Side-chain requirements for a minibinder against 3-hydroxyacyl-ACP dehydratase

The site on this Flavobacteriaceae 3-hydroxyacyl-ACP dehydratase posed a mixed chemical problem. It combined nonpolar helical surface, strands with backbone groups available for hydrogen bonding, and several basic side chains, all of which an 88-residue minibinder had to accommodate. All structures and outcomes described here were computed, and none was measured in an assay.

Target sequence: MNLDNFYKIQSRKLVDESSLSVTLQLNDAHIIYTGHFPNHPVLPGVAMFQIIKELSEEHFNTTFFMQHVSRAKFLNLVDPFQNNVLVFQLVFQQEENTLKVKNSTTFANGVSVMQCSLVFRELC

Starting binder: SEDIYALAKILMSKIGGGGLEEVDATEVLKQAKKDYGEAFKKLKEKFKNASDEELDKRAKEFSKKYGANKELVKLYFSTLRDLFKSQQ

Predicted structure:
Amino acid sequence: MNLDNFYKIQSRKLVDESSLSVTLQLNDAHIIYTGHFPNHPVLPGVAMFQIIKELSEEHFNTTFFMQHVSRAKFLNLVDPFQNNVLVFQLVFQQEENTLKVKNSTTFANGVSVMQCSLVFRELC
Amino acid sequence: SEDIYALAKILMSKIGGGGLEEVDATEVLKQAKKDYGEAFKKLKEKFKNASDEELDKRAKEFSKKYGANKELVKLYFSTLRDLFKSQQ
């Protein structure tokens, strides 16, 4: 399942052979924020994992599923009405049909939001 | 049956709820197996092989019953399914 109308990619930059920097803008009008949380909109951490999955699927032009989440650390909450631009810095390590992703997510000003390590597996 | 969907929301809140502590999904699921026993086993069996259509239907039903946000519940359920598919 993919997130519908959740964000818009502003830019993608291939930093090196295995590193990608993606700047994206969250849709602050997305209905998910009415339930997370009423009067206190916060980007759910699980949505950040899904964004990384979708960015990885687009970059490698394949379908993944999330095999593992480790060392997820949420350093700042994201209120999309205060800061709706995020920078995802992704480092990839590809092995057979698995992809390891190290993520560092910041606000546009470089302040850290979240760090995690994910493992994806190809469906084919 | 419907009790297991509440457990799914609890687990995904622990894995991806935006807390400041470092999280490992494998450790959260390992502890949940210990804490919830048979309820965890039923959850894993139900979700591991669920189709997208079944998860969407269950998310809609859960949201109506408990007044929860359907889109957030869908995200929790689909992510948890992925994590269960990867475990032996």
């Amino acid at each position: 399942m993919n997130l519908d109308n959740f964000y818009k990619i502003q830019s993608r930059k291939l930093v090196d052979e295995s590193s990608l920097s993606v700047t994206l803008q969250l849709n602050d009008a997305h209905i998910i924020y009415t339930g997370h949380f009423p009067n206190h909109p916060v980007l759910p951490g699980v949505a950040m994992f899904q964004i990384i999955k979708e960015l990885s699927e687009e970059h490698f032009n394949t379908t993944f599923f999330m095999q593992h989440v480790s060392r997820a650390k949420f350093l700042n909450l994201v209120d999309p009405f205060q800061n709706n631009v995020l920078v995802f810095q992704l480092v990839f390590q590809q092995e057979e049909n698995t992809l390891k992703v190290k993520n560092s997510t910041t606000f546009a000003n470089g302040v850290s939001v979240m760090q995690c390590s994910l493992v994806f597996r190809e469906l084919c | 049956s419907e009790d297991i969907y509440a457990l799914a929301k609890i687990l995904m809140s622990k894995i991806g709820g935006g807390g400041l502590e470092e999280v490992d999904a494998t450790e959260v699921l390992k502890q949940a197996k210990k804490d919830y026993g048979e309820a965890f086993k039923k959850l894993k069996e139900k979700f591991k092989n669920a189709s997208d259509e079944e998860l969407d239907k269950r998310a809609k039903e859960f949201s109506k019953k408990y007044g929860a946000n359907k889109e957030l519940v869908k995200l929790y359920f689909s992510t948890l399914r992925d994590l269960f598919k990867s475990q032996q």

Each trial modified the best design so far, termed the baseline. Residues belong to the binder unless marked as the target's.

1. Loop residue Glu21 was changed to Gln, and Thr26 in helix 2 to Gln. Glu21 had grazed target Ala72 and Lys73, while Thr26 had hydrogen-bonded to target His68. With both in place, predicted binding was stronger, and this design became the baseline. Gln26 kept the bond and also packed against the histidine, plausibly through its greater reach, although neither mutation was tested alone.

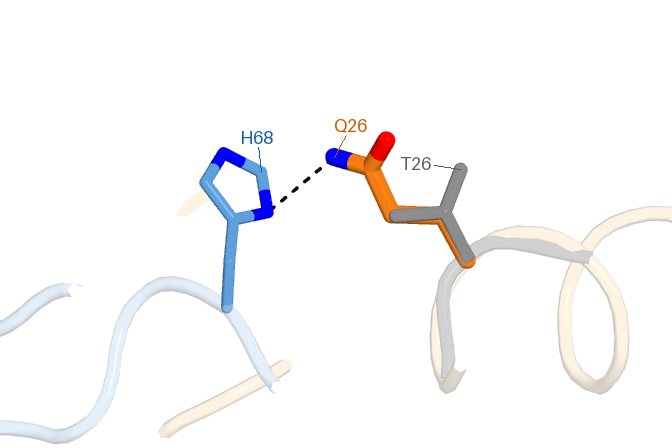
Thr26 (gray) to Gln (orange), beside target His68 (blue). Throughout, dashed lines are the polar contacts of just the one model drawn; the description keeps to bonds found in a majority of the models.

2. Gly18 to Asp, Leu20 to Ile and Gln21 to Asp in the loop accompanied Leu83 to Val in helix 5. Gly18 and Gln21 had made only glancing contacts, whereas Leu20 had rested on target Leu75, Asn76 and Leu77, and Leu83 on target Met66. When these were introduced, the modelled complex was far weaker, and the baseline stood. Both aspartate residues formed hydrogen bonds, but the β-branched replacements lost packing, which may have mattered more.

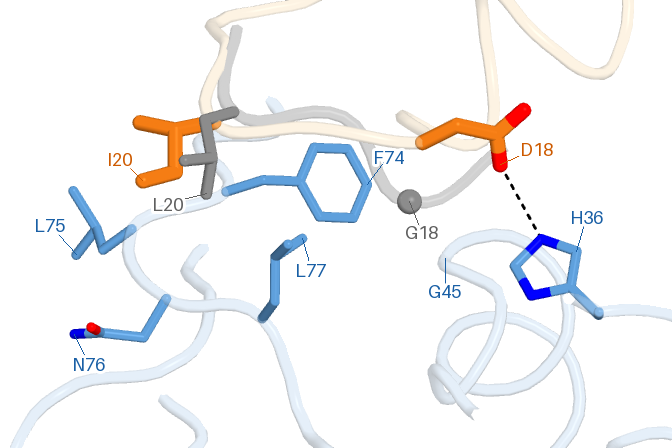
Leu20 to Ile and Gly18 to Asp, with target His36, Leu75, Asn76 and Leu77.

3. Loop residue Gly17 was changed to Ser, and Glu71 in helix 5 to Ala. The glycine backbone had bonded to target His36, and Glu71 had brushed target His30, Ile31 and Ile32. The pair impaired predicted binding and was dropped. Ser17 lacked the bond to the histidine, a possible cause.

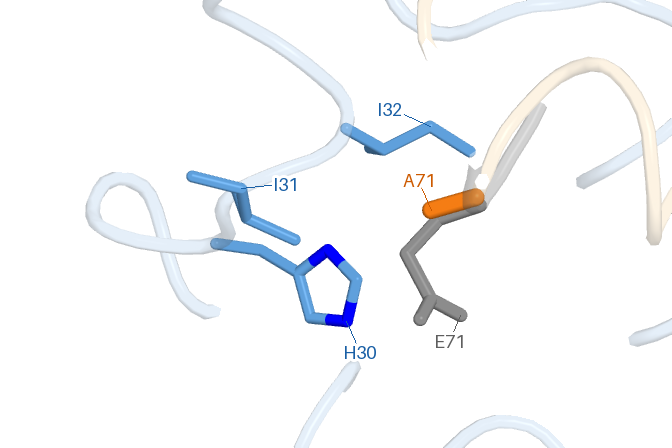
Glu71 to Ala, near target His30, Ile31 and Ile32.

4. Ala25 to Ser (helix 2) and Glu45 to Asn (helix 3) joined Glu71 to Ala and Thr79 to Ile (helix 5). Ala25 had paired with the backbone of target Val69, and Thr79 had contacted target Val46 and Met66; the glutamates had contributed little contact. The mutant looked like an improvement in the prediction and became the baseline. Ser25 added a side-chain bond to the backbone of target Val69, while Ile79 offered threonine's nonpolar partners a fully hydrocarbon surface. Either could explain the gain.

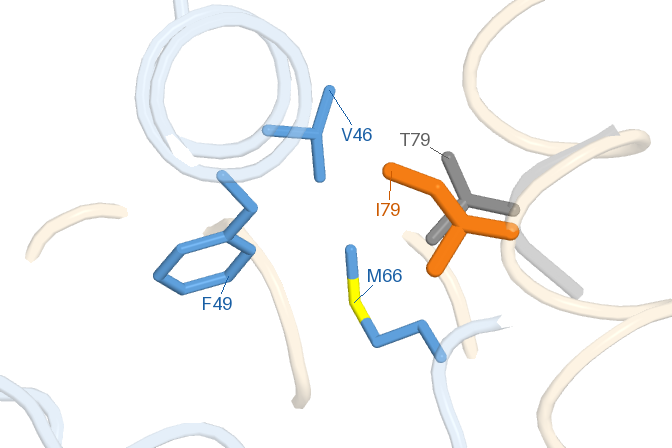
Thr79 to Ile, among target Val46, Phe49 and Met66.

5. Ser13 in helix 1 was changed to Ala, and Ser86 in helix 5 to Gly. Ser13 had no persistent target partner, while Ser86 had packed and hydrogen-bonded with target Gln67. With both in place, computed binding was stronger, and the pair was carried forward. Gly86 only skimmed target Phe65 and Gln67, and Ala13 gained no partner, so the contacts did not explain the improvement.

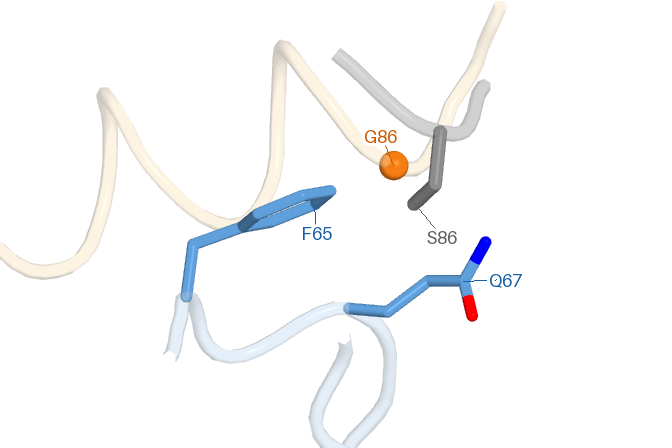
Ser86 to Gly, beside target Phe65 and Gln67.

6. Gly17 to Ser was paired with Lys70 to Glu in helix 5. Gly17 had by now only grazed target Phe74, and Lys70 had no lasting target contact. When these were introduced, the modelled complex was essentially no different, and the baseline was retained. Neither position changed its contacts, consistent with peripheral roles.

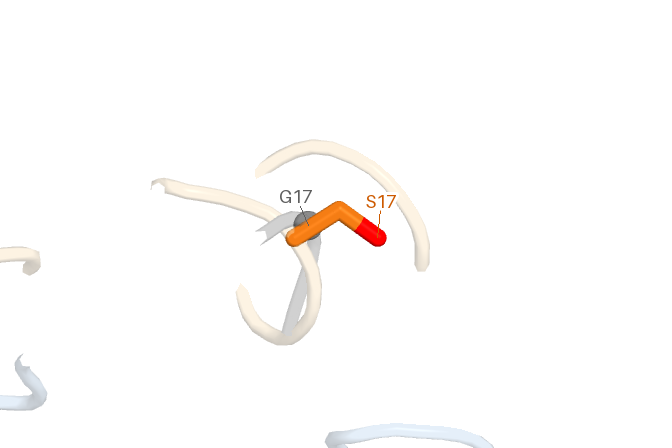
Gly17 to Ser, with no target residue near enough to be drawn.

7. Gly17 to Ser was combined with Lys74 to Arg in helix 5. The old residues had respectively brushed target Phe74 and lain against target Met1. The combination impaired predicted binding and was discarded. Arg74 kept its partner, but Ser17 had none, Ser78 lost target Met1 and Met12 lost target Val46. Since Ser17 had been tolerated in trial 6, the bulkier arginine was the likelier cause.

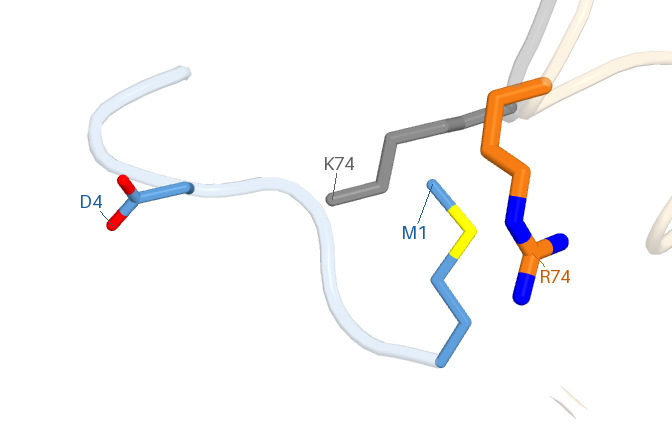
Lys74 to Arg, near target Met1 and Asp4.

8. Met12 in helix 1 was changed to Leu, and Leu72 in helix 5 to Pro. Met12 had packed against target Val46, and Leu72 against target Ile32 and His36. The mutant looked like a large step backward in the prediction and was not kept. Leu12 scarcely reached the valine, Pro72 lost the histidine, and neighbouring contacts shifted. Proline, which is short and lacks a backbone NH, may have altered how the start of helix 5 sat.

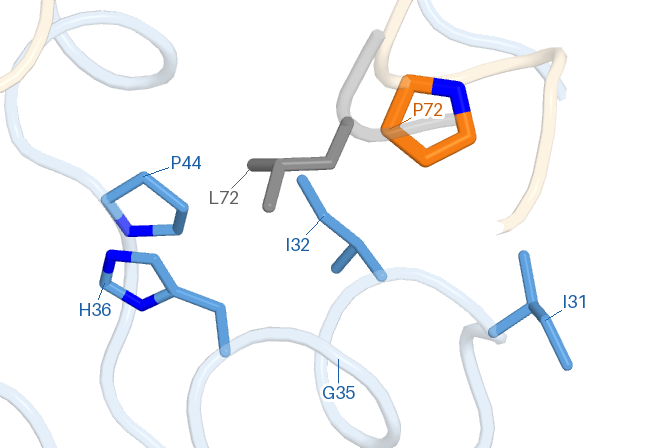
Leu72 to Pro, with target Ile32, His36 and Pro44.

9. Gly17 to Ser and Gly19 to Lys in the loop accompanied Lys74 to Arg and Lys85 to Arg in helix 5. Gly17 had grazed target Phe74, Gly19 had bonded to its backbone, and the lysines had contacted target Met1 and Phe65, respectively. With these in place, predicted binding was weaker, and the baseline stood. Both arginines kept their partners, but Lys19 lost the backbone bond, perhaps because it required glycine's flexibility. The packing losses of trial 7 also recurred.

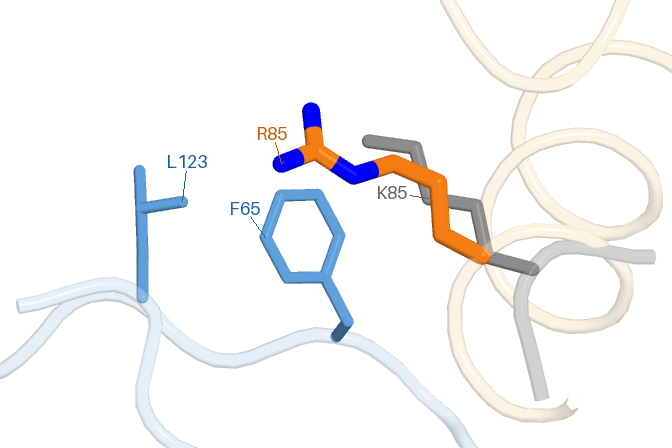
Lys85 to Arg, beside target Phe65 and Leu123.

10. Loop residue Glu22 was changed to Lys, and Asp52 in helix 4 to Pro. Glu22 had formed a salt bridge with target Arg71, and Asp52 had rested on target Met1. When these were introduced, the modelled complex was much weaker, and both were dropped. Lys22 lay against target Arg71 and Lys73, probably exchanging attraction for repulsion, although the loss of contact at Pro52 may have contributed.

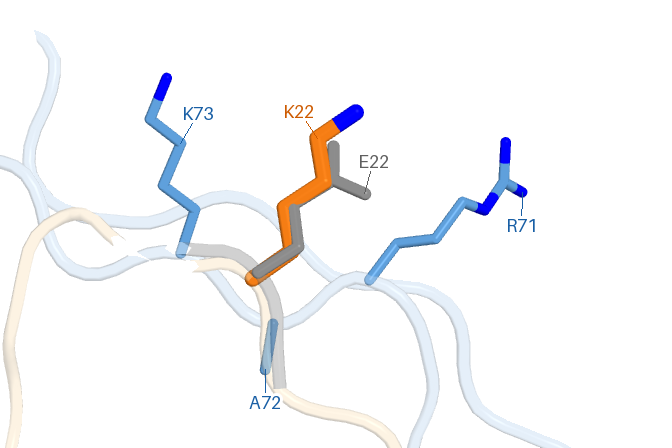
Glu22 to Lys, with target Arg71, Ala72 and Lys73.

11. Tyr76 to Gln and Ile79 to Val altered helix 5, where both old residues had packed against target Val46. The pair hardly moved predicted binding and was not adopted. Gln76 only brushed that residue, while Val79 contacted both it and target Met66. Either the aromatic ring was dispensable or other contacts offset its loss.

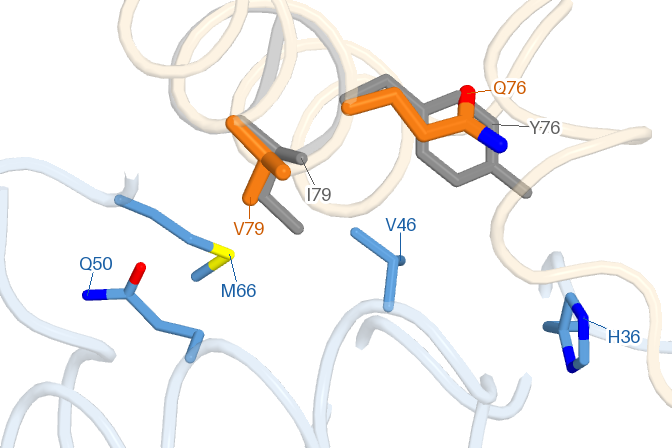
Ile79 to Val and Tyr76 to Gln, near target His36, Val46, Gln50 and Met66.

12. Gln21 was changed to Met, and Ala71 to Ile. Gln21 had skimmed target Ala72, and Ala71 had sat against target Ile32. The mutant looked like a step backward in the prediction and was set aside. Met21 remained marginal, whereas Ile71 met target His30 instead, and nearby Asn69 lost target Thr34 and Gly35. The added bulk may have displaced this end of helix 5.

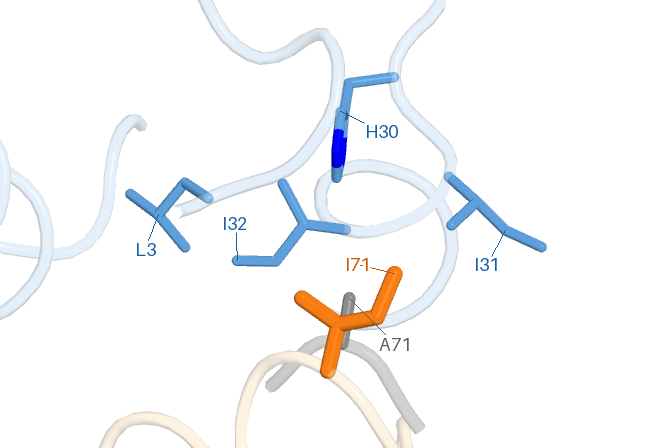
Ala71 to Ile, among target Leu3, His30, Ile31 and Ile32.

13. Gly17 to Ser accompanied Ser25 to Ala. Gly17 had grazed target Phe74, while Ser25 had held target Val69 through backbone and side chain. With both in place, computed binding was far weaker, and the baseline was retained. Ala25 kept only the backbone bond, and Gly19 and Asp24 lost their bonds to target Phe74 and His68, respectively. The Ser25 hydroxyl may therefore have steadied this whole segment.

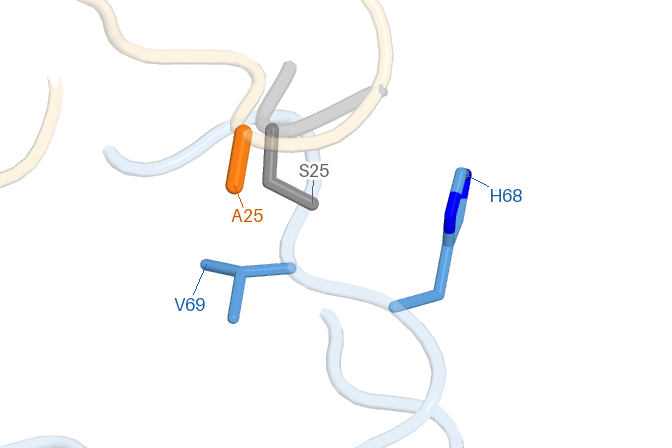
Ser25 to Ala, beside target His68 and Val69.

14. Lys74 to Arg was paired with Asp82 to Glu in helix 5. Lys74 had contacted target Met1, while Asp82 had formed a salt bridge with target Lys53 and bonded to the backbone of target Met66. When these were introduced, the modelled complex was far weaker, and neither was kept. Those interactions survived, but Met12, Leu20 and Asn69 each lost a contact. Accommodating the longer side chains may have shifted the binder despite the conserved charges.

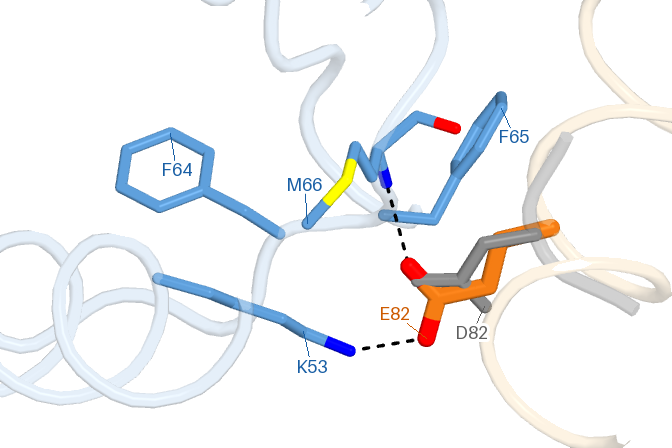
Asp82 to Glu, with target Lys53, Phe65 and Met66.

15. Leu83 to Tyr and Gly86 to Ala altered the end of helix 5. Leu83 had rested on target Met66, and Gly86 had brushed target Phe65 and Gln67. The pair impaired predicted binding and was discarded. Both positions gained packing and backbone bonds, but Met12 lost target Val46 and Gly19 its bond to target Phe74. Local gains apparently came at the expense of fit elsewhere.

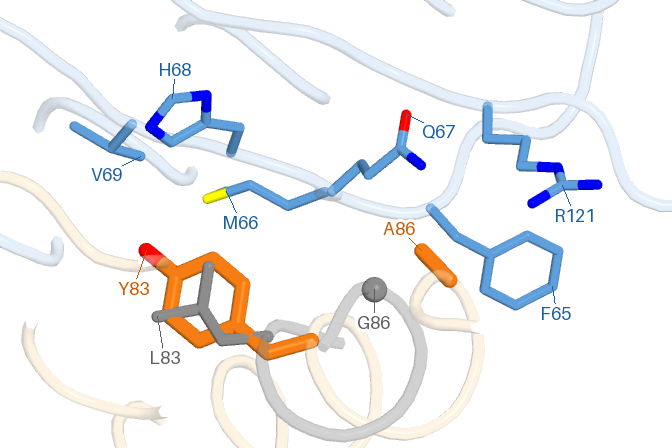
Leu83 to Tyr and Gly86 to Ala, near target Met66, Gln67, Val69 and Arg121.

16. Ser25 to Ala was combined with Gly86 to Ala. Ser25 had bonded to target Val69, and Gly86 had skimmed target Phe65 and Gln67. The mutant looked like a large step backward in the prediction, and the baseline stood. Ala86 packed against target Gln67, but Ala25 again kept only its backbone bond. The parallel with trial 13 implicated the missing hydroxyl, although its removal was never tested alone.

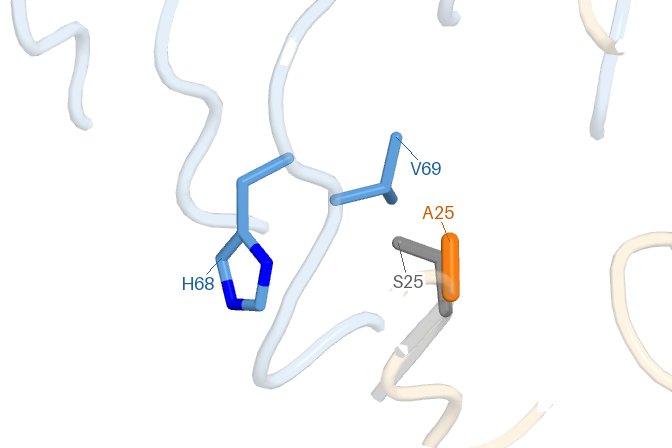
Ser25 to Ala, with target His68 and Val69.

The best design was that of trial 5, which carried Ser13 to Ala, Glu21 to Gln, Ala25 to Ser, Thr26 to Gln, Glu45 to Asn, Glu71 to Ala, Thr79 to Ile and Ser86 to Gly. It was predicted to bind far better than the starting design, and its interface was modelled with confidence.

Final binder: SEDIYALAKILMAKIGGGGLQEVDSQEVLKQAKKDYGEAFKKLKNKFKNASDEELDKRAKEFSKKYGANKALVKLYFSILRDLFKGQQ

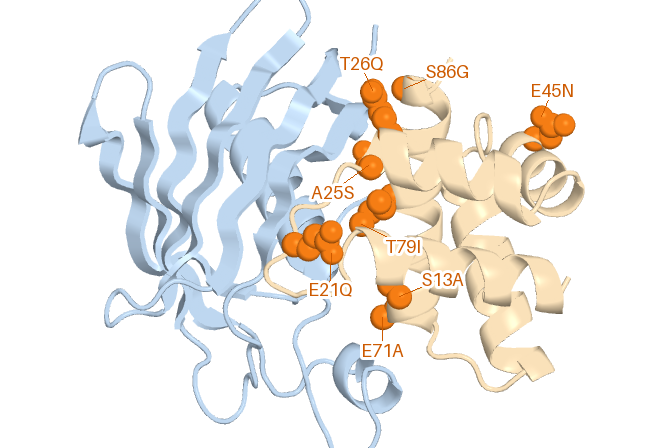
The final complex, with the target pale blue, the binder pale orange and side chains that differ from the start as orange spheres.

Although mutations were always tested in groups, the predictions favored two complementary surfaces. Along the target strands, they favored backbone pairing through Gly19, Val23 and Ser25, a small hydroxyl side chain at position 25 for target Val69, and an acid at position 22 for target Arg71, flanked by packing from Leu20 and Gln26. On helix 5, they favored aliphatic residues at positions 72, 75, 79 and 83 against target Ile32, Val46 and Met66, supported by Met12 from helix 1, and the short Asp82 facing target Lys53. They disfavored combinations that placed lysine at position 19 or 22, proline at 52 or 72, or larger side chains at 71, 74, 82, 83 or 86, even where local contacts were preserved or added.